# Editing a minibinder against KINB signaling pathway activation protein

The surface that this binder covers on KINB signaling pathway activation protein, from Bacillales, is mostly helical, with a short stretch of loop. It mixes charged and hydrophobic side chains.

Target sequence, possibly a single domain: MSVITTFTDKQREKQIKYEKTVLKDISIKSLKESVKGHFGSIRFTSGLLMNTGVEEACYDVAIEAYLLGAHFSRFGYYGEGVEQVLERCRSEEKHFVDTLYNFLLYWGSGEEAAANESLAGTCEHYVRHWWMEGFQKGQRRHKLRLH

Starting minibinder: DSVRSEALRFFENLRAILRAADLSPDEIEEAARTAMDEFFDEYDDGDDARAAYTAFIRFLISLA

Predicted complex (target, then binder):
Amino acid sequence: MSVITTFTDKQREKQIKYEKTVLKDISIKSLKESVKGHFGSIRFTSGLLMNTGVEEACYDVAIEAYLLGAHFSRFGYYGEGVEQVLERCRSEEKHFVDTLYNFLLYWGSGEEAAANESLAGTCEHYVRHWWMEGFQKGQRRHKLRLH
Amino acid sequence: DSVRSEALRFFENLRAILRAADLSPDEIEEAARTAMDEFFDEYDDGDDARAAYTAFIRFLISLA
């Protein structure tokens, strides 16, 4: 067993513990309000019930974006501007946005949901919102641990 | 079959208990989070710990 392998294993363990800690504090009320606030007017009718997977996809993407923002918050704590940190995350953030958008197009059904740039922009805003929540939470945790 | 199967069975049992207990929404969430901490402390060092916590967050949402 090499020193490099042991170091990598310890980094993985710290990451898992960090993610567990960050997720323990996430507000269920805020998650539900965020889905309603971003997507409620787009006519997920009782279709959220008919499309149980739609609501679940929204929550899964929010959690992933939140963890991504929290993971990269150390760069912001050490002096990078939010825009610089977002650039580091651009491809992963785009992946979350595209995944959610395509899922909502397929399952969201409803002429208005399928038709336009408004849905894509809403997905971008939703993902960015949760990324920012994770980023800010992570910065607070880093500040407390370093001080 | 795995940590995921055990977690799903745990969630369904917990749902039945919480629904039968006639608790307020806040009491339900508090009880569910306490149970989550106890359950996942037993699996804290697994590769699937993140997935298990994510699944539990979705479970909490489904209770409300």

The structures and binding outcomes here all come from computation, and none has been measured. Each round edits the binder and compares the result with the incumbent, the best design so far.

## Round 1: E29Q, R50E, Y53V

The edits fall on binder Glu29 in helix 2, and Arg50 and Tyr53 in helix 3. The starting design cannot be placed reliably on the target, so their contacts are unknown. The variant is predicted to bind worse. Its placement is also uncertain, leaving no contacts to explain the result.

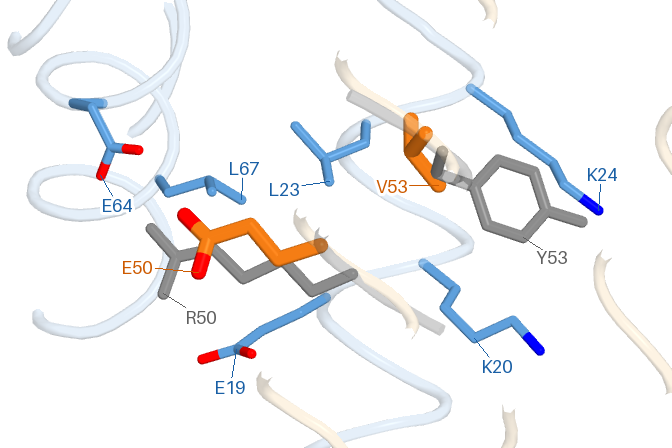
R50E and Y53V with target Glu19, Lys20, Leu23 and Glu64, showing old side chains in gray, new ones in orange and target residues in blue. These views use one predicted model apiece and draw its polar contacts as dashes; the text follows the consensus of the predictions, so the two can differ.

## Round 2: I57D

Binder Ile57, in helix 3 and without known partners, becomes an acid. Predicted binding is worse, and the pose remains unresolved. Losing a hydrophobic side chain could harm either the fold or an interface.

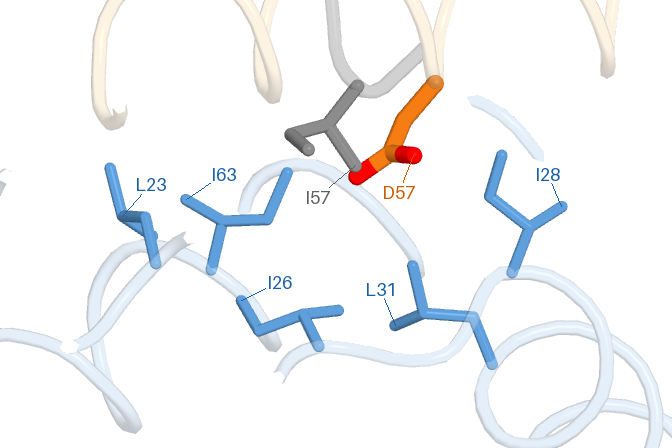
I57D with target Leu23, Ile26 and Ile63.

## Round 3: R50E, Y53E, I61L

Helix 3 takes on negative charge and trades an isoleucine for its isomer, all at positions with unknown contacts. This variant is predicted to bind worse. It has no dependable pose, and no single edit can be blamed.

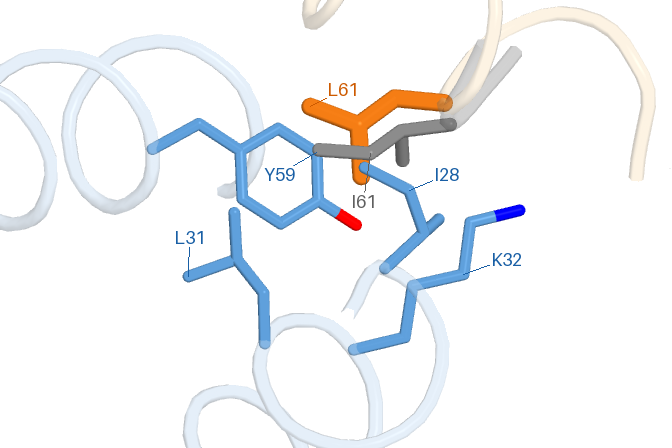
I61L with target Ile28, Leu31, Lys32 and Tyr59.

## Round 4: Y53R

Binder Tyr53, its contacts still undefined, alone gives way to arginine. The prediction is for worse binding. With no settled placement, the cause stays open.

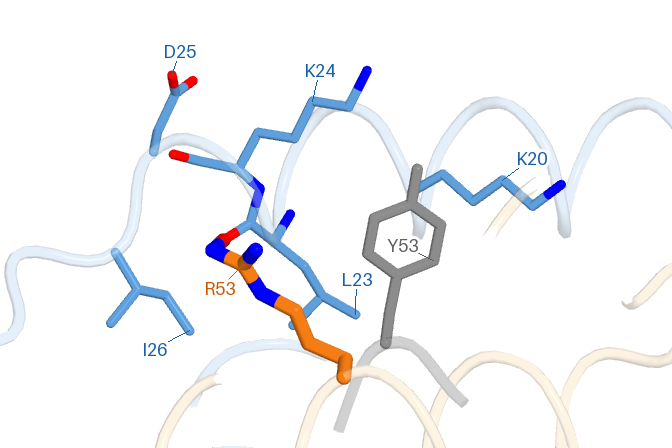
Y53R with target Lys20, Leu23 and Lys24.

## Round 5: E29R, D37E

In helix 2, one acid becomes a base and another lengthens; neither has known partners. The pair is predicted to bind worse, and no trustworthy interface emerges to say why.

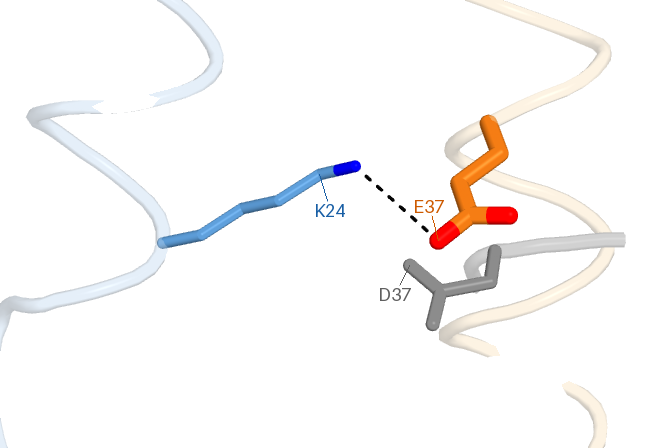
D37E with target Lys24.

## Round 6: R33A, D47N

These edits neutralize binder Arg33 in helix 2 and Asp47 in helix 3, whose contacts are undetermined. Modelled binding is worse, again without a clear pose to interpret.

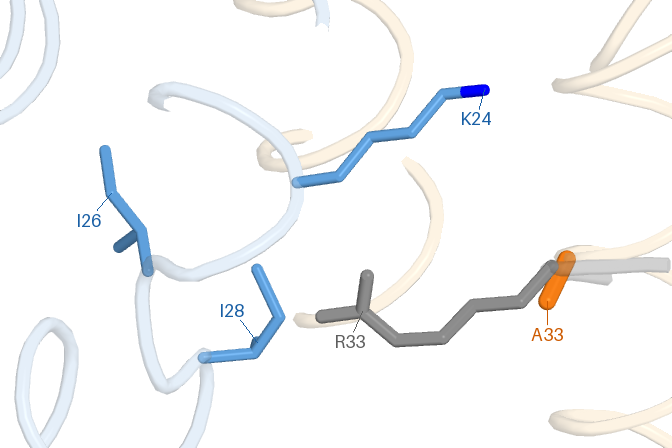
R33A with target Lys24, Ile26 and Ile28.

## Round 7: R33E, M36L, T54P, L60I

Helices 2 and 3 both change, at positions with no established contacts. The result is predicted to bind worse and has no reliable placement. Proline may disturb helix 3, but its effect is not isolated.

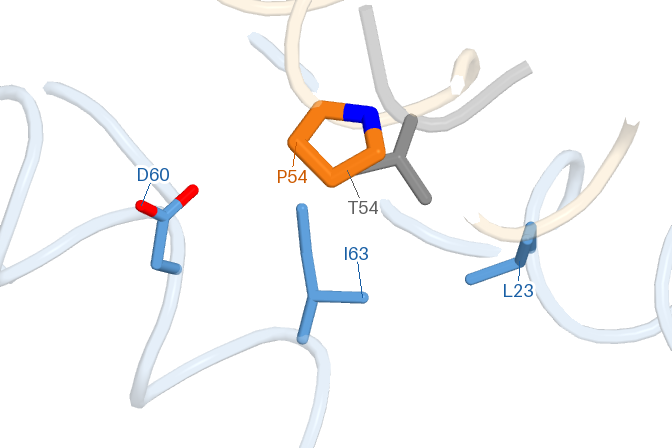
T54P with target Leu23, Asp60 and Ile63.

## Round 8: M36Q, R50Y

Binder Met36 turns polar and Arg50 aromatic, neither having an assigned partner. Binding is predicted to be worse and the pose stays uncertain, so the starting design remains the incumbent.

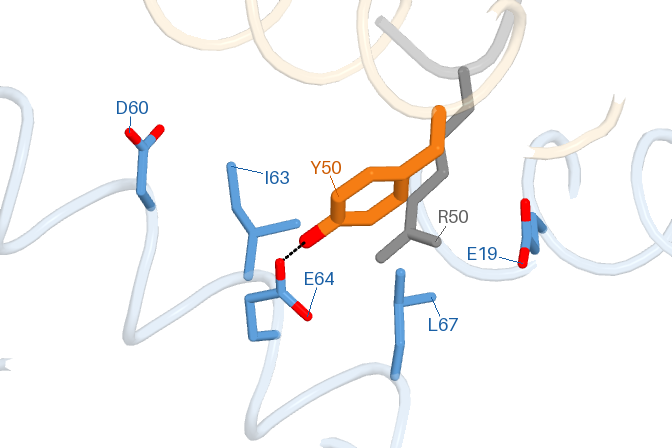
R50Y with target Glu19, Ile63 and Glu64.

## Round 9: E30R, A64L

Binder Glu30 in helix 2 reverses charge, and the terminal Ala64 grows; their earlier contacts are unknown. The variant is predicted to bind better, and both edits are kept.

A pose now emerges. Binder Leu64 rests against target Ile28, and its backbone hydrogen-bonds to target Lys32, while binder Arg30 has no consistent partner. The larger hydrophobic side chain plausibly anchors the binder's end, although an indirect contribution from Arg30 is possible.

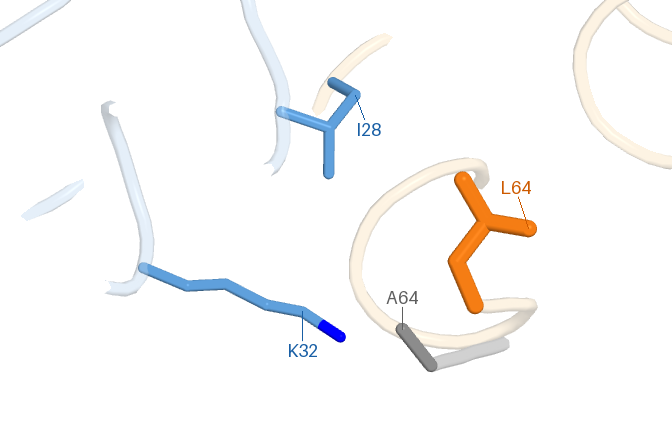
A64L with target Ile28 and Lys32.

## Round 10: Y43L, Y53S, T54R

Binder Tyr43, in a loop, has no lasting target contact. Tyr53 lies against target Lys20 and Leu23, and Thr54 against target Ile63. Predicted binding is better, and all three edits join the incumbent.

Binder Leu43 grazes target Lys20, and Ser53 only brushes Lys20 and Leu23. Binder Arg54 forms salt bridges with target Glu19 and Glu64, while Arg50 loses its bridge to Glu64. Binder Asp45 now meets target Lys17 and pairs with Lys20, and binder Ile57 reaches Leu23. Removing the ring at 53 may let the surfaces settle together, but the edits share the credit.

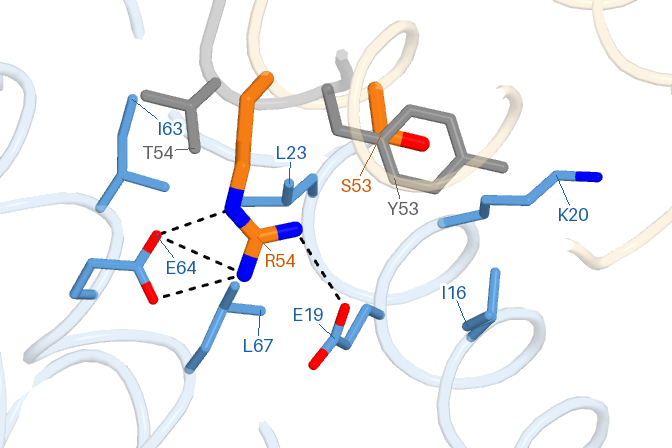
T54R and Y53S with target Glu19, Lys20, Leu23, Ile63 and Glu64.

## Round 11: G46E

Binder Gly46, in the loop before helix 3, makes only glancing contact with target Ile16. With glutamate there, the design is predicted to bind worse.

The new side chain lies against target Arg12, Glu13 and Ile16, bridging to Arg12 but approaching the like charge of Glu13. Binder Asp45 also loses its contacts with target Lys17 and Lys20. Repulsion and a disturbed loop probably outweigh the added contacts, and glycine stays.

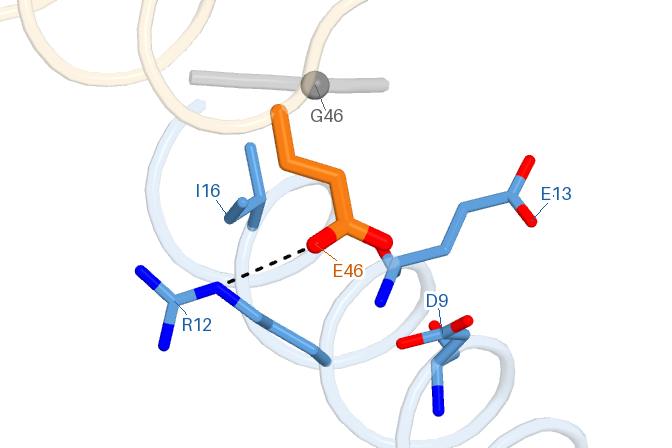
G46E with target Arg12, Glu13 and Ile16.

## Round 12: D47P, S53F, R54I, I57V

In helix 3, binder Asp47 pairs with target Arg12, Ser53 skims Lys20 and Leu23, Arg54 bridges to Glu19 and Glu64, and Ile57 contacts Leu23, Ile26 and Ile63. Together the edits are predicted to bind better, giving a new incumbent.

Binder Pro47 now leans on target Arg12, Phe53 on Lys20 and Leu23, Ile54 on Ile63, and Val57 on Ile26 and Ile63. Binder Arg50 regains its bridge to target Glu64 and meets Glu19, while binder Asp45 adds target Ile16. A plausible reading is that Ile54 supplies hydrophobic contact while Arg50 takes over the acids, though no edit is tested alone.

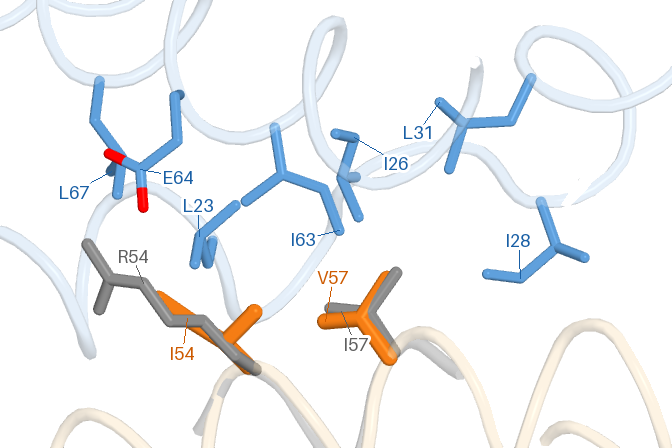
I57V and R54I with target Leu23, Ile26, Ile63 and Glu64.

## Round 13: D45Q, L60F

Binder Asp45 sits against target Glu13, Ile16 and Lys17 and bridges to Lys20; binder Leu60 touches target Ile28. The variant is predicted to bind far worse and loses its defined pose. Glutamine cannot form the salt bridge, and phenylalanine may fit poorly at Ile28. Either could be responsible.

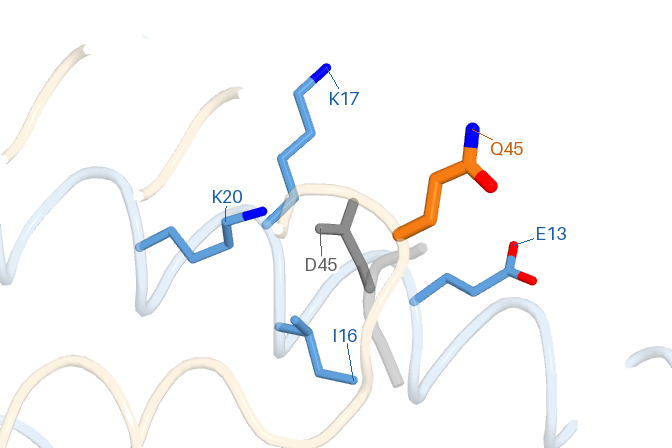
D45Q with target Glu13, Ile16, Lys17 and Lys20.

## Round 14: R33F, D37W

Binder Arg33 hydrogen-bonds to the backbone of target Lys24 and Ile26, while binder Asp37 just reaches Lys24. With aromatics at both positions, modelled binding is far worse.

The pose shifts. Binder Phe33 meets target Lys24 and Ile28, and Trp37 covers Lys20, Leu23 and Lys24. New contacts include a bridge from binder Asp41 to Lys24, but binder Asp45 leaves target Glu13, Ile16 and Lys17. The rings probably displace the binder, and phenylalanine cannot supply arginine's hydrogen bonds.

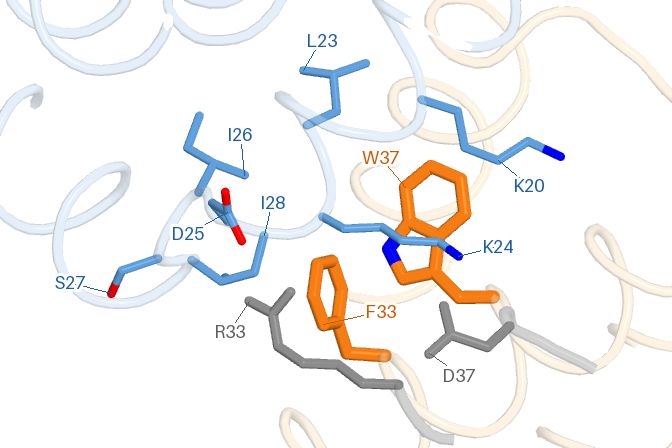
R33F and D37W with target Lys20, Leu23, Lys24, Ile26 and Ile28.

## Round 15: F53S

Binder Phe53 presses against target Lys20 and Leu23. Returning it to serine yields a design predicted to bind better, which becomes the incumbent.

Ser53 hardly touches those residues, and binder Pro47 loses target Arg12. However, binder Phe40 now contacts target Lys20 and Lys24, and binder Asp41 bridges to Lys24. In this pose, a small residue at 53 seems to leave room for helix 2 to engage. This lone edit suggests that round 12 advanced despite its phenylalanine.

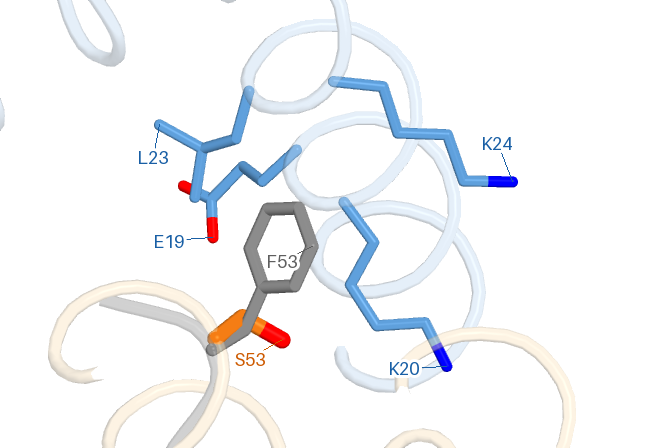
F53S with target Lys20, Leu23 and Lys24.

## Round 16: D41S, D45P, L60S, L64E

Binder Asp41 pairs with target Lys24, and Asp45 with Lys20. Binder Leu60 and Leu64 both contact target Ile28, and the Leu64 backbone bonds to Lys32. The prediction is far worse binding, with no reliable pose. Removing salt bridges and hydrophobic contacts together probably explains this, but their shares cannot be separated.

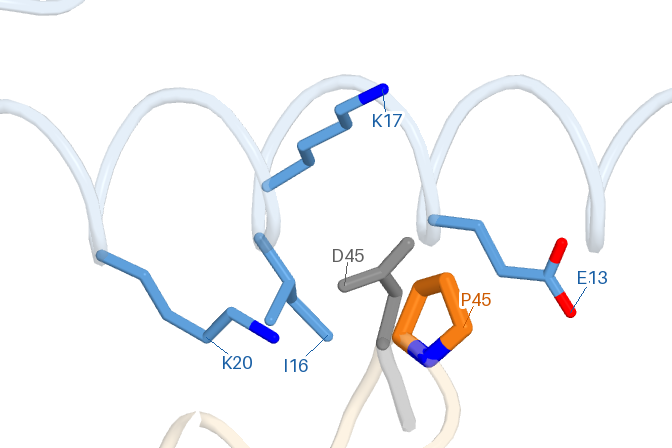
D45P with target Glu13, Ile16, Lys17 and Lys20, the variant laid onto the earlier design's pose.

## What this target wants

The best design comes from round 15 and carries E30R, Y43L, D47P, Y53S, T54I, I57V and A64L. It has a confidently modelled interface and is predicted to bind far better than the start.

Final sequence: DSVRSEALRFFENLRAILRAADLSPDEIERAARTAMDEFFDELDDGPDARAASIAFVRFLISLL

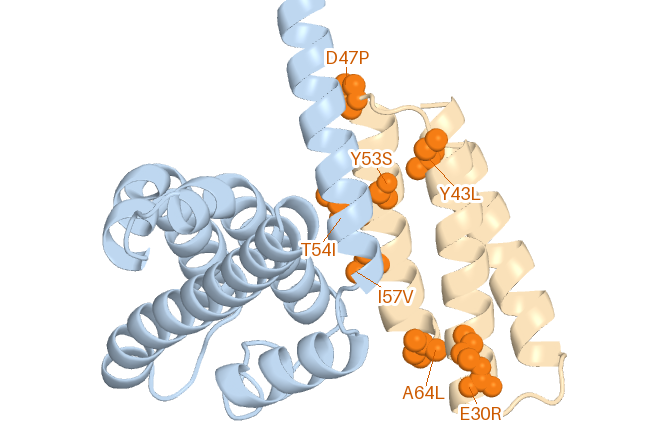
The final complex, with the target pale blue, the binder pale orange and side chains that differ from the start as orange spheres.

The predictions favor aliphatic side chains at binder positions 54, 57, 60, 61 and 64, covering target Leu23, Ile26, Ile28, Leu31, Tyr59 and Ile63. Binder Met36 and Phe40 add packing around target Lys24.

Around that core, they favor complementary charge: binder Asp41 and Asp45 for target Lys24 and Lys20, Arg50 for Glu19 and Glu64, and Arg58 for Glu56 and Asp60. Binder Arg33 hydrogen-bonds to the target's backbone, while the binder's backbone at 43 and 44 bonds to target Lys20, and at 61 and 64 to Lys32. Most of these roles are read from the structure rather than from isolated edits.

Single edits support serine over phenylalanine at binder position 53, and glycine over glutamate at 46. The predictions also disfavor paired aromatics at 33 and 37, and combinations that replace Asp45 and Leu60. A side chain that gains contacts of its own can still cost its neighbors more.